# Reading the interface between a minibinder and a DUF3244 protein

The surface this binder covers has two parts: a largely hydrophobic helical stretch near the target's N-terminus, and a patch of strands and loops with polar and aromatic side chains. The target is a DUF3244 domain-containing protein from Flavobacterium, and the binder is a 91-residue minibinder with two helices joined by a loop. All structures here are computed, so every effect on binding is a prediction rather than a measurement.

Target sequence: MNKKSLSLLLIIFCFITGFTHAQQLEERRVKIEITLIEGNKSITAVARTVAFSFTRPTAIADGPQKNYYLSIDFEKLDVNLLRAFARNKNGIDGQLTMVDLNGKTPSRKYEFKAATLDALSDQLNGDYSSTYFSLNCASLIIDGVTIE

Starting binder: SERTILIILLIINTIMAIATLEKLDRIYRRERSRGRWAYNAARQHPEPGKAFREQIKEDLKDLYRRYLRIRRKIIAIYLSHTIILIALILQ

Computed backbone of the complex, before any changes:
Amino acid sequence: MNKKSLSLLLIIFCFITGFTHAQQLEERRVKIEITLIEGNKSITAVARTVAFSFTRPTAIADGPQKNYYLSIDFEKLDVNLLRAFARNKNGIDGQLTMVDLNGKTPSRKYEFKAATLDALSDQLNGDYSSTYFSLNCASLIIDGVTIE
Amino acid sequence: SERTILIILLIINTIMAIATLEKLDRIYRRERSRGRWAYNAARQHPEPGKAFREQIKEDLKDLYRRYLRIRRKIIAIYLSHTIILIALILQ
């Protein structure tokens, strides 16, 4: 291989490496999976963002206590998830795992019981889709610790 | 000729730089819009959705920082190619 051919190959390689950097912006730092458990079957989906909140009532609480909220969004609506919530209006059990792909924070496992779908927002346009779920849960276990 | 080939590569380098930066901008705008939409969707539940909105807010800040970092990398790479090609053309 002569010097001219080697120089040309190096230039082509550099072009390709520059172009691939643009795709790095899509890389996820955290992998989030939600799994719904329906009898013998489970339904798993990948989520984009999730947050849990827990609020203790400051006043006298009436009725069943569902103080745990799970807010999730997805890039793509999984119809099987939606069907599972529709079939189980009194609630469905499941889990959610969060893994830091950079390894800087420990992974977390959330186990929830009797989750119902409190809110659903869905958007589809020509460039992307996005779906937001707000779930209300009766109980929550974080990494083996029951939260009351 | 050799010089003609190098001039063609310089033109291709410029086109690739513009295309790559446009691709990065499109990805950034799409992910920003997705995050803004999710933030607004969570406003339906002001108290339960507060934690989610704060997470999205931090994710959008991180997205912008990563966008700027990657943008600088892309500019540096293609500028380096341009300098090398000009030096080879002039030699």

Every swap is made in the binder, and each design is built on and compared with the best design so far.

## 1. What do R34->N and A38->H do together?

These helix 1 swaps are predicted to impair binding severely and are dropped. In the starting design, R34 lies against target R48, E75 and Y128 and hydrogen-bonds to the backbone of S129, while A38 grazes target R48 and D73. The variant has no reliable placement on the target, so its contacts cannot show which swap is responsible.

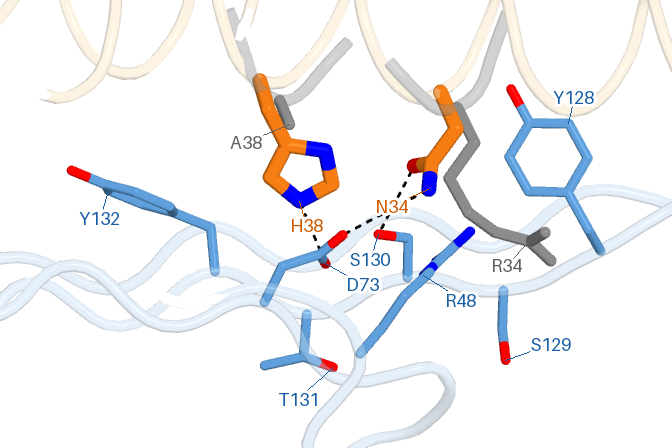
R34->N and A38->H near target R48, D73 and Y128, with old side chains gray, new ones orange and target residues blue. Here and below, any dashes link polar atoms that lie close in one sampled model; a bond that most other predictions lack is treated as absent in the text.

## 2. How does I27->K fare in helix 1?

The modelled interaction gets weaker, so I27 stays. Isoleucine touches target L25 and E26, whereas lysine reaches only E26 and forms no salt bridge with it. A positive charge apparently does not make up for the lost hydrophobic contact.

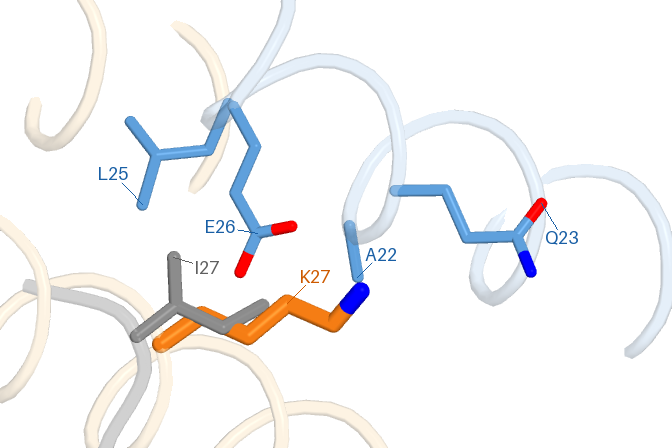
I27->K beside target L25 and E26.

## 3. What comes of L85->F, near the end of helix 2?

Predicted binding is essentially unchanged, and L85 stays. The ring meets target S7 and I11 where leucine has no steady partner, but binder R30 loses target Y128. An added contact need not be a net gain.

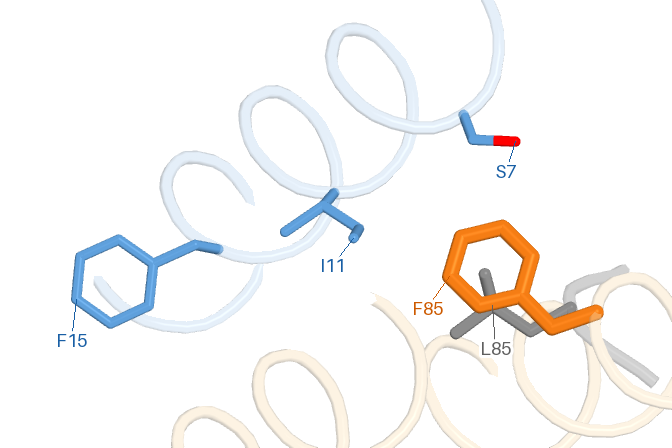
L85->F beside target S7, I11 and F15.

## 4. What happens with S33->N and A38->L?

This helix 1 pair is predicted to improve binding and is carried forward. Position 33 touches target Y128 with either side chain, while leucine settles against target D73, which alanine only brushes. Binder R30 gains target D127, though W37 loses several contacts. Better filling at 38 is a plausible cause, but neither swap is tested alone.

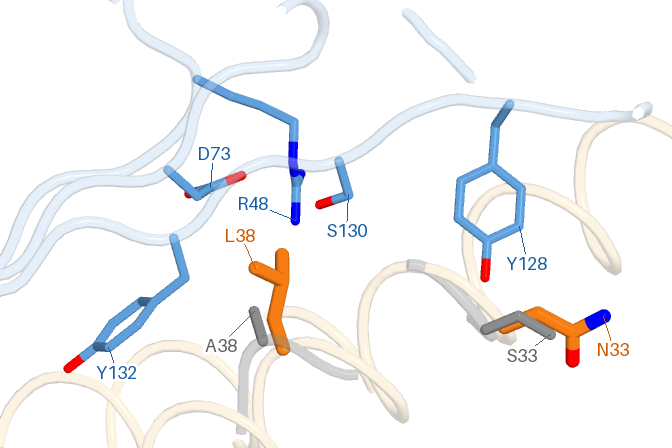
A38->L and S33->N near target R48, D73, Y128 and Y132.

## 5. Where do A42->M and I56->N lead?

They are predicted to weaken binding sharply and are discarded. In helix 1, methionine touches target Y132 as alanine does. In helix 2, asparagine gives up isoleucine's contact with target T49, and binder F52 loses target T49 and I72. Crowding at 42, lost hydrophobic packing at 56, or both may unsettle this patch.

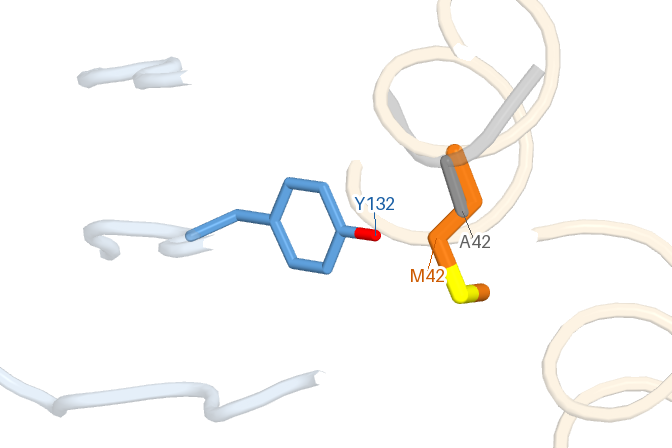
A42->M beside target Y132.

## 6. What is the effect of L6->Y with K23->Y?

The modelled interaction gets stronger, and both helix 1 swaps join the best design so far. Y6 reaches target K4, where leucine has no steady contact. Y23 keeps lysine's partners, target F19 and Q23, and adds A22. Broad rings probably cover this helical surface better, though their separate contributions are unknown.

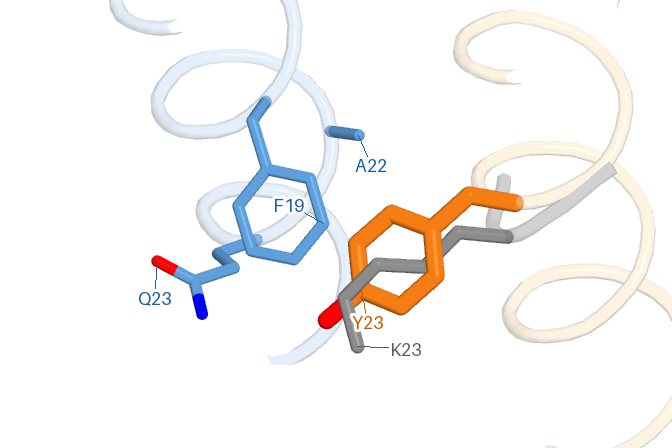
K23->Y beside target F19, A22 and Q23.

## 7. How do F52->L and I70->V play out in helix 2?

The pair is predicted to diminish binding and is set aside. Leucine keeps target A51, S71 and Y132 but loses phenylalanine's contacts with T49, I72 and D73. Valine keeps target H21 but loses isoleucine's contacts with Q24 and L25. Both smaller side chains cover less surface, so either could account for the decline.

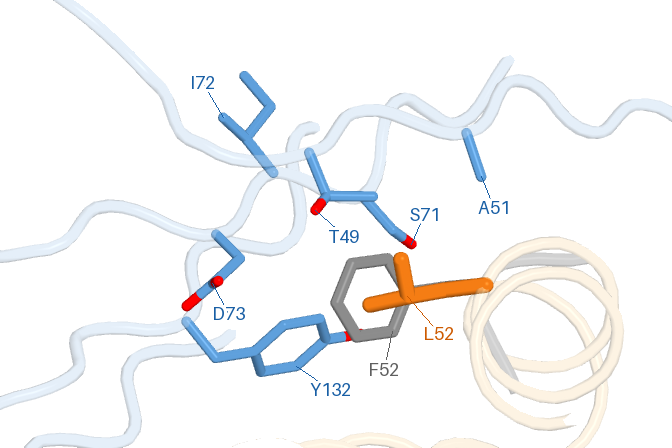
F52->L among target T49, A51, S71, I72, D73 and Y132.

## 8. What does N13->H do in helix 1?

This single swap is predicted to boost binding and is kept. Asparagine touches target I11, while histidine spans I11 and C14. Elsewhere, binder I27, I74 and L85 gain contacts, although H81 loses one. The flat ring likely seats the binder better along the target's hydrophobic stretch.

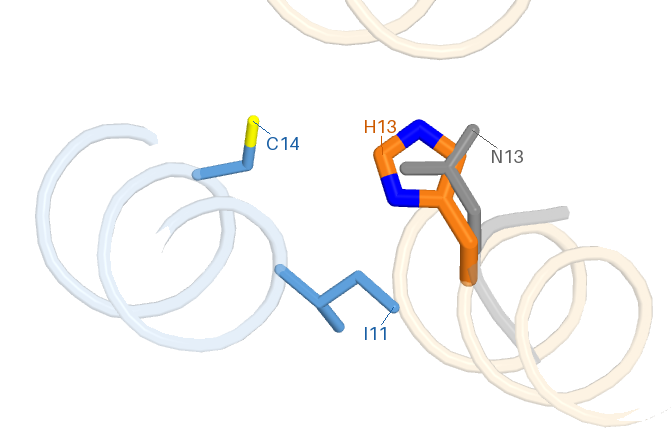
N13->H beside target I11 and C14.

## 9. What follows from M16->G and I56->M?

The modelled interaction holds about level, and neither is adopted. In helix 1, glycine loses methionine's contact with target I11 and only skims F15. In helix 2, methionine rests on target T49, which isoleucine now barely reaches. The effects may offset each other, or both may be small.

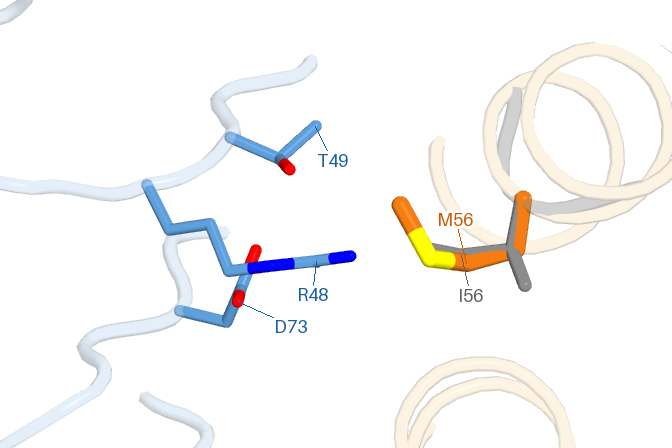
I56->M near target R48, T49 and D73.

## 10. How does the binder respond to H45->R and K73->E?

Predicted binding hardly moves, so both are left out. In the loop, arginine trades histidine's contact with target A119 for a salt bridge and backbone hydrogen bond to D118. In helix 2, glutamate meets target H21, which lysine grazes. Polar bonds must compete with water, which may explain the lack of gain.

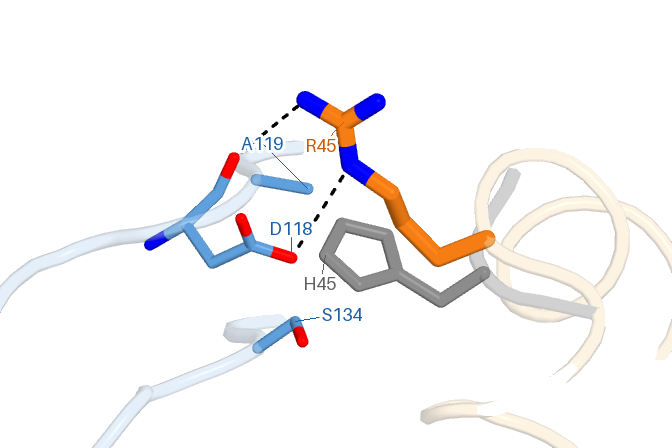
H45->R near target D118 and A119.

## 11. What is the result of Y67->I in helix 2?

It is predicted to impair binding greatly, and Y67 stays. Both side chains touch target L25, but with isoleucine, binder L63 loses L25, R66 loses its hydrogen bond to that residue's backbone, and I70 loses target Q24. Tyrosine seems to hold its neighbours in position around target L25.

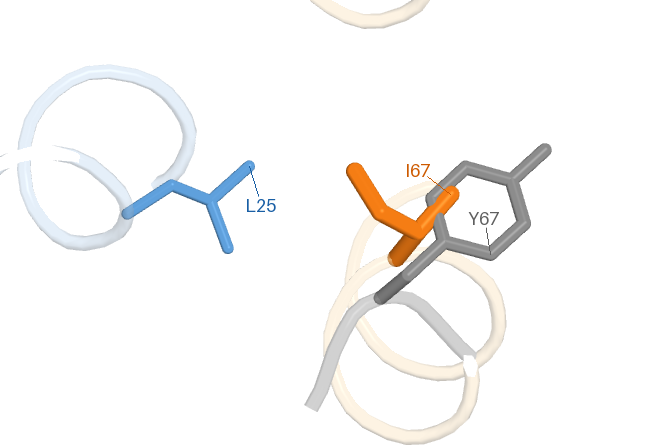
Y67->I beside target L25.

## 12. What does R34->L do in helix 1?

The swap is predicted to weaken binding and is not kept. Leucine still touches target R48 and Y128 and removes the like-charge pairing with R48, but it cannot make arginine's hydrogen bond to the backbone of target S129. That bond appears to be worth more than the repulsion costs.

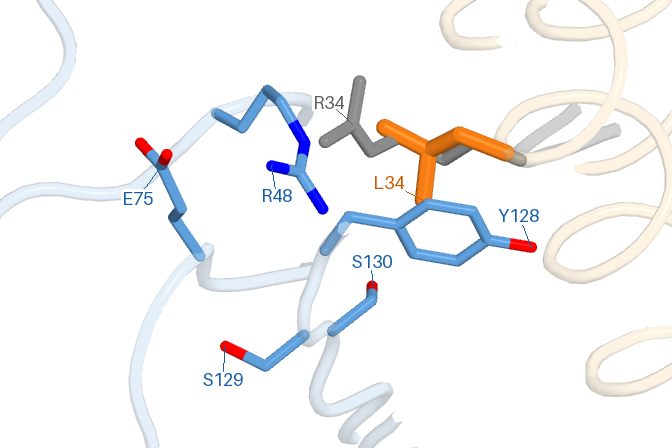
R34->L near target R48, Y128 and S129.

## 13. What about L68->R and T82->S in helix 2?

They leave predicted binding much the same and are not retained. Neither position has a steady target contact before or after, which probably explains the tolerance.

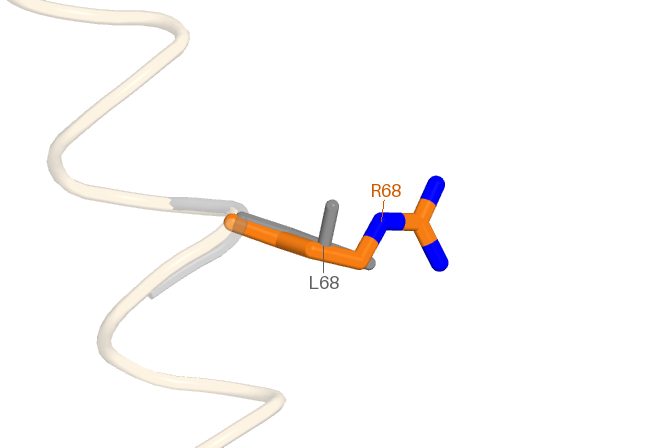
L68->R, with no target residue close enough to be drawn.

## 14. How does H45->R behave alongside Y78->F?

The modelled interaction is about as strong as before, and neither swap is kept. The loop arginine again bonds to target D118, this time keeping A119. In helix 2, phenylalanine touches target C14 just as tyrosine does. Once more, the salt bridge brings no evident benefit.

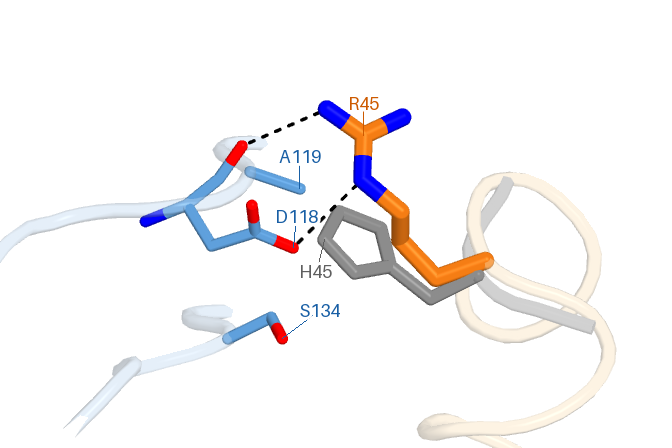
H45->R next to target D118 and A119.

## 15. What do A42->L and Y78->I bring?

The modelled interaction gets much weaker, and both are dropped. In helix 1, leucine keeps alanine's contact with target Y132, but neighbouring binder A41 loses its own. In helix 2, isoleucine scarcely reaches target C14, where tyrosine sits firmly. Both designs that enlarge A42 fare badly, suggesting limited room, but each includes a second swap.

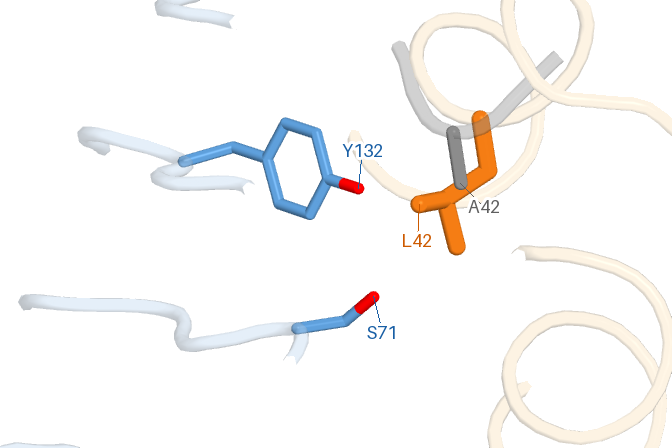
A42->L near target S71 and Y132.

## 16. How does T20->I work out in helix 1?

It is predicted to diminish binding, so T20 stays. Isoleucine keeps threonine's contact with target G18 and adds F15, yet binder I74, Y78 and L85 lose target G18, C14 and I11, respectively. The extra bulk may wedge helix 2 away from the target.

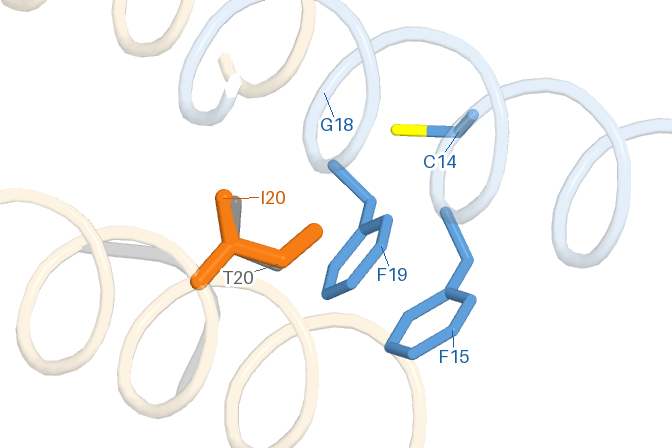
T20->I among target C14, F15, G18 and F19.

## 17. What happens when Y23->F accompanies R30->K?

These helix 1 swaps make little difference to predicted binding and are passed over. Phenylalanine keeps tyrosine's contacts with target F19, A22 and Q23, suggesting the hydroxyl is dispensable. Lysine preserves arginine's salt bridge to target E26 and its contact with Y128, losing only D127.

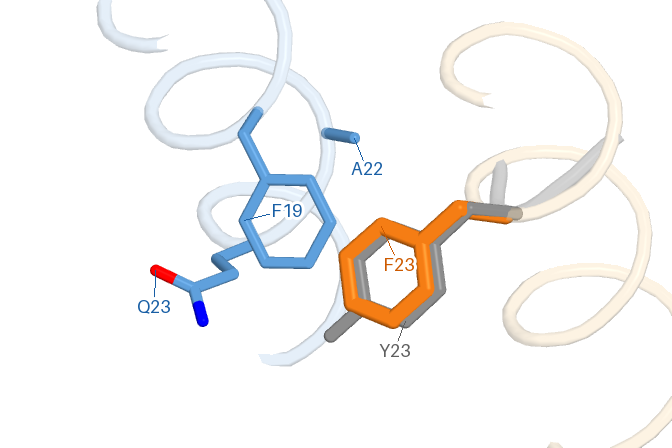
Y23->F beside target F19, A22 and Q23.

## 18. What does Y78->F do by itself?

Predicted binding stays about even, and Y78 remains. Either ring lies on target C14, so the hydroxyl seems to add little at this helix 2 position.

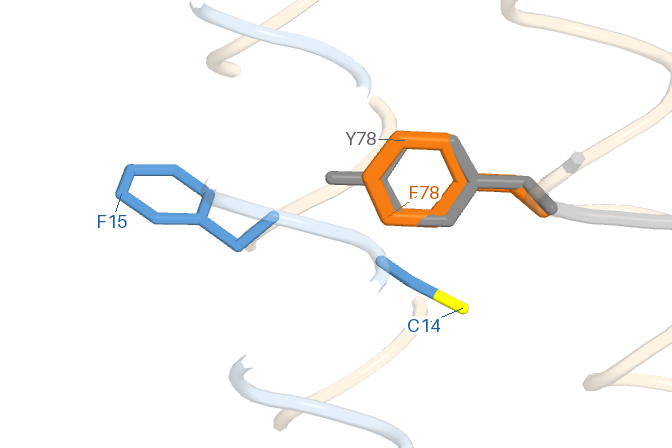
Y78->F near target C14 and F15.

## 19. What comes of L63->M and I77->L in helix 2?

The modelled interaction barely changes, and neither is adopted. Methionine touches target L25 more loosely than leucine does, while L77 keeps isoleucine's contact with target C14 and adds T17. Binder I74 loses target G18, so small gains and losses may cancel.

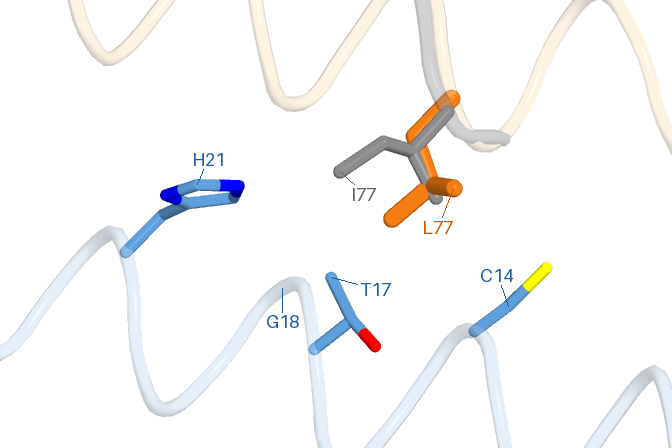
I77->L near target C14, T17, G18 and H21.

## Which design comes out best?

Design 8, carrying L6->Y, N13->H, K23->Y, S33->N and A38->L, is predicted to bind far more strongly than the start, with a confidently modelled interface.

Final binder: SERTIYIILLIIHTIMAIATLEYLDRIYRRERNRGRWLYNAARQHPEPGKAFREQIKEDLKDLYRRYLRIRRKIIAIYLSHTIILIALILQ

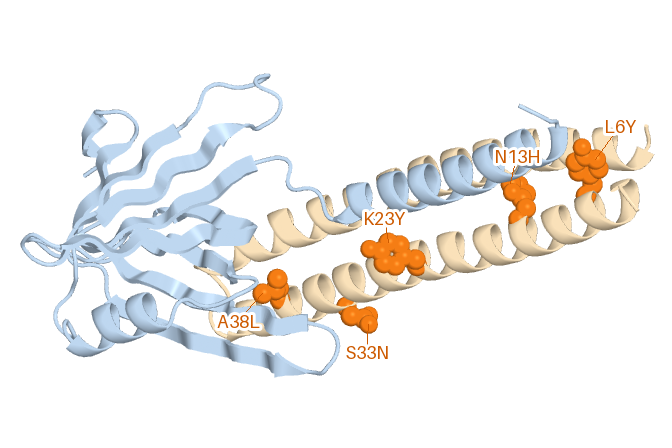
The final complex, with the target pale blue, the binder pale orange and side chains that differ from the start as orange spheres.

## What does this target want from a binder?

Along the target's helical stretch, the predictions favor histidine at binder position 13 against I11 and C14, and a compact threonine at 20 facing G18. Target L25 is best served by hydrophobic binder I27 and aromatic Y67, with L63, R66 and I70 around them. Either tyrosine or phenylalanine appears to suit binder positions 23 and 78.

On the strands and loops, the predictions favor binder R34 for its hydrogen bond to the backbone of target S129. Support for the broad F52 ring, a small A42, and the N33, L38 and Y6 side chains comes only from paired swaps.

The predictions argue against lysine at binder 27, leucine at 34, and isoleucine at 20 or 67, and more tentatively against enlarging 42 or shrinking 52 and 70. A salt bridge from the loop to target D118 offers no predicted gain.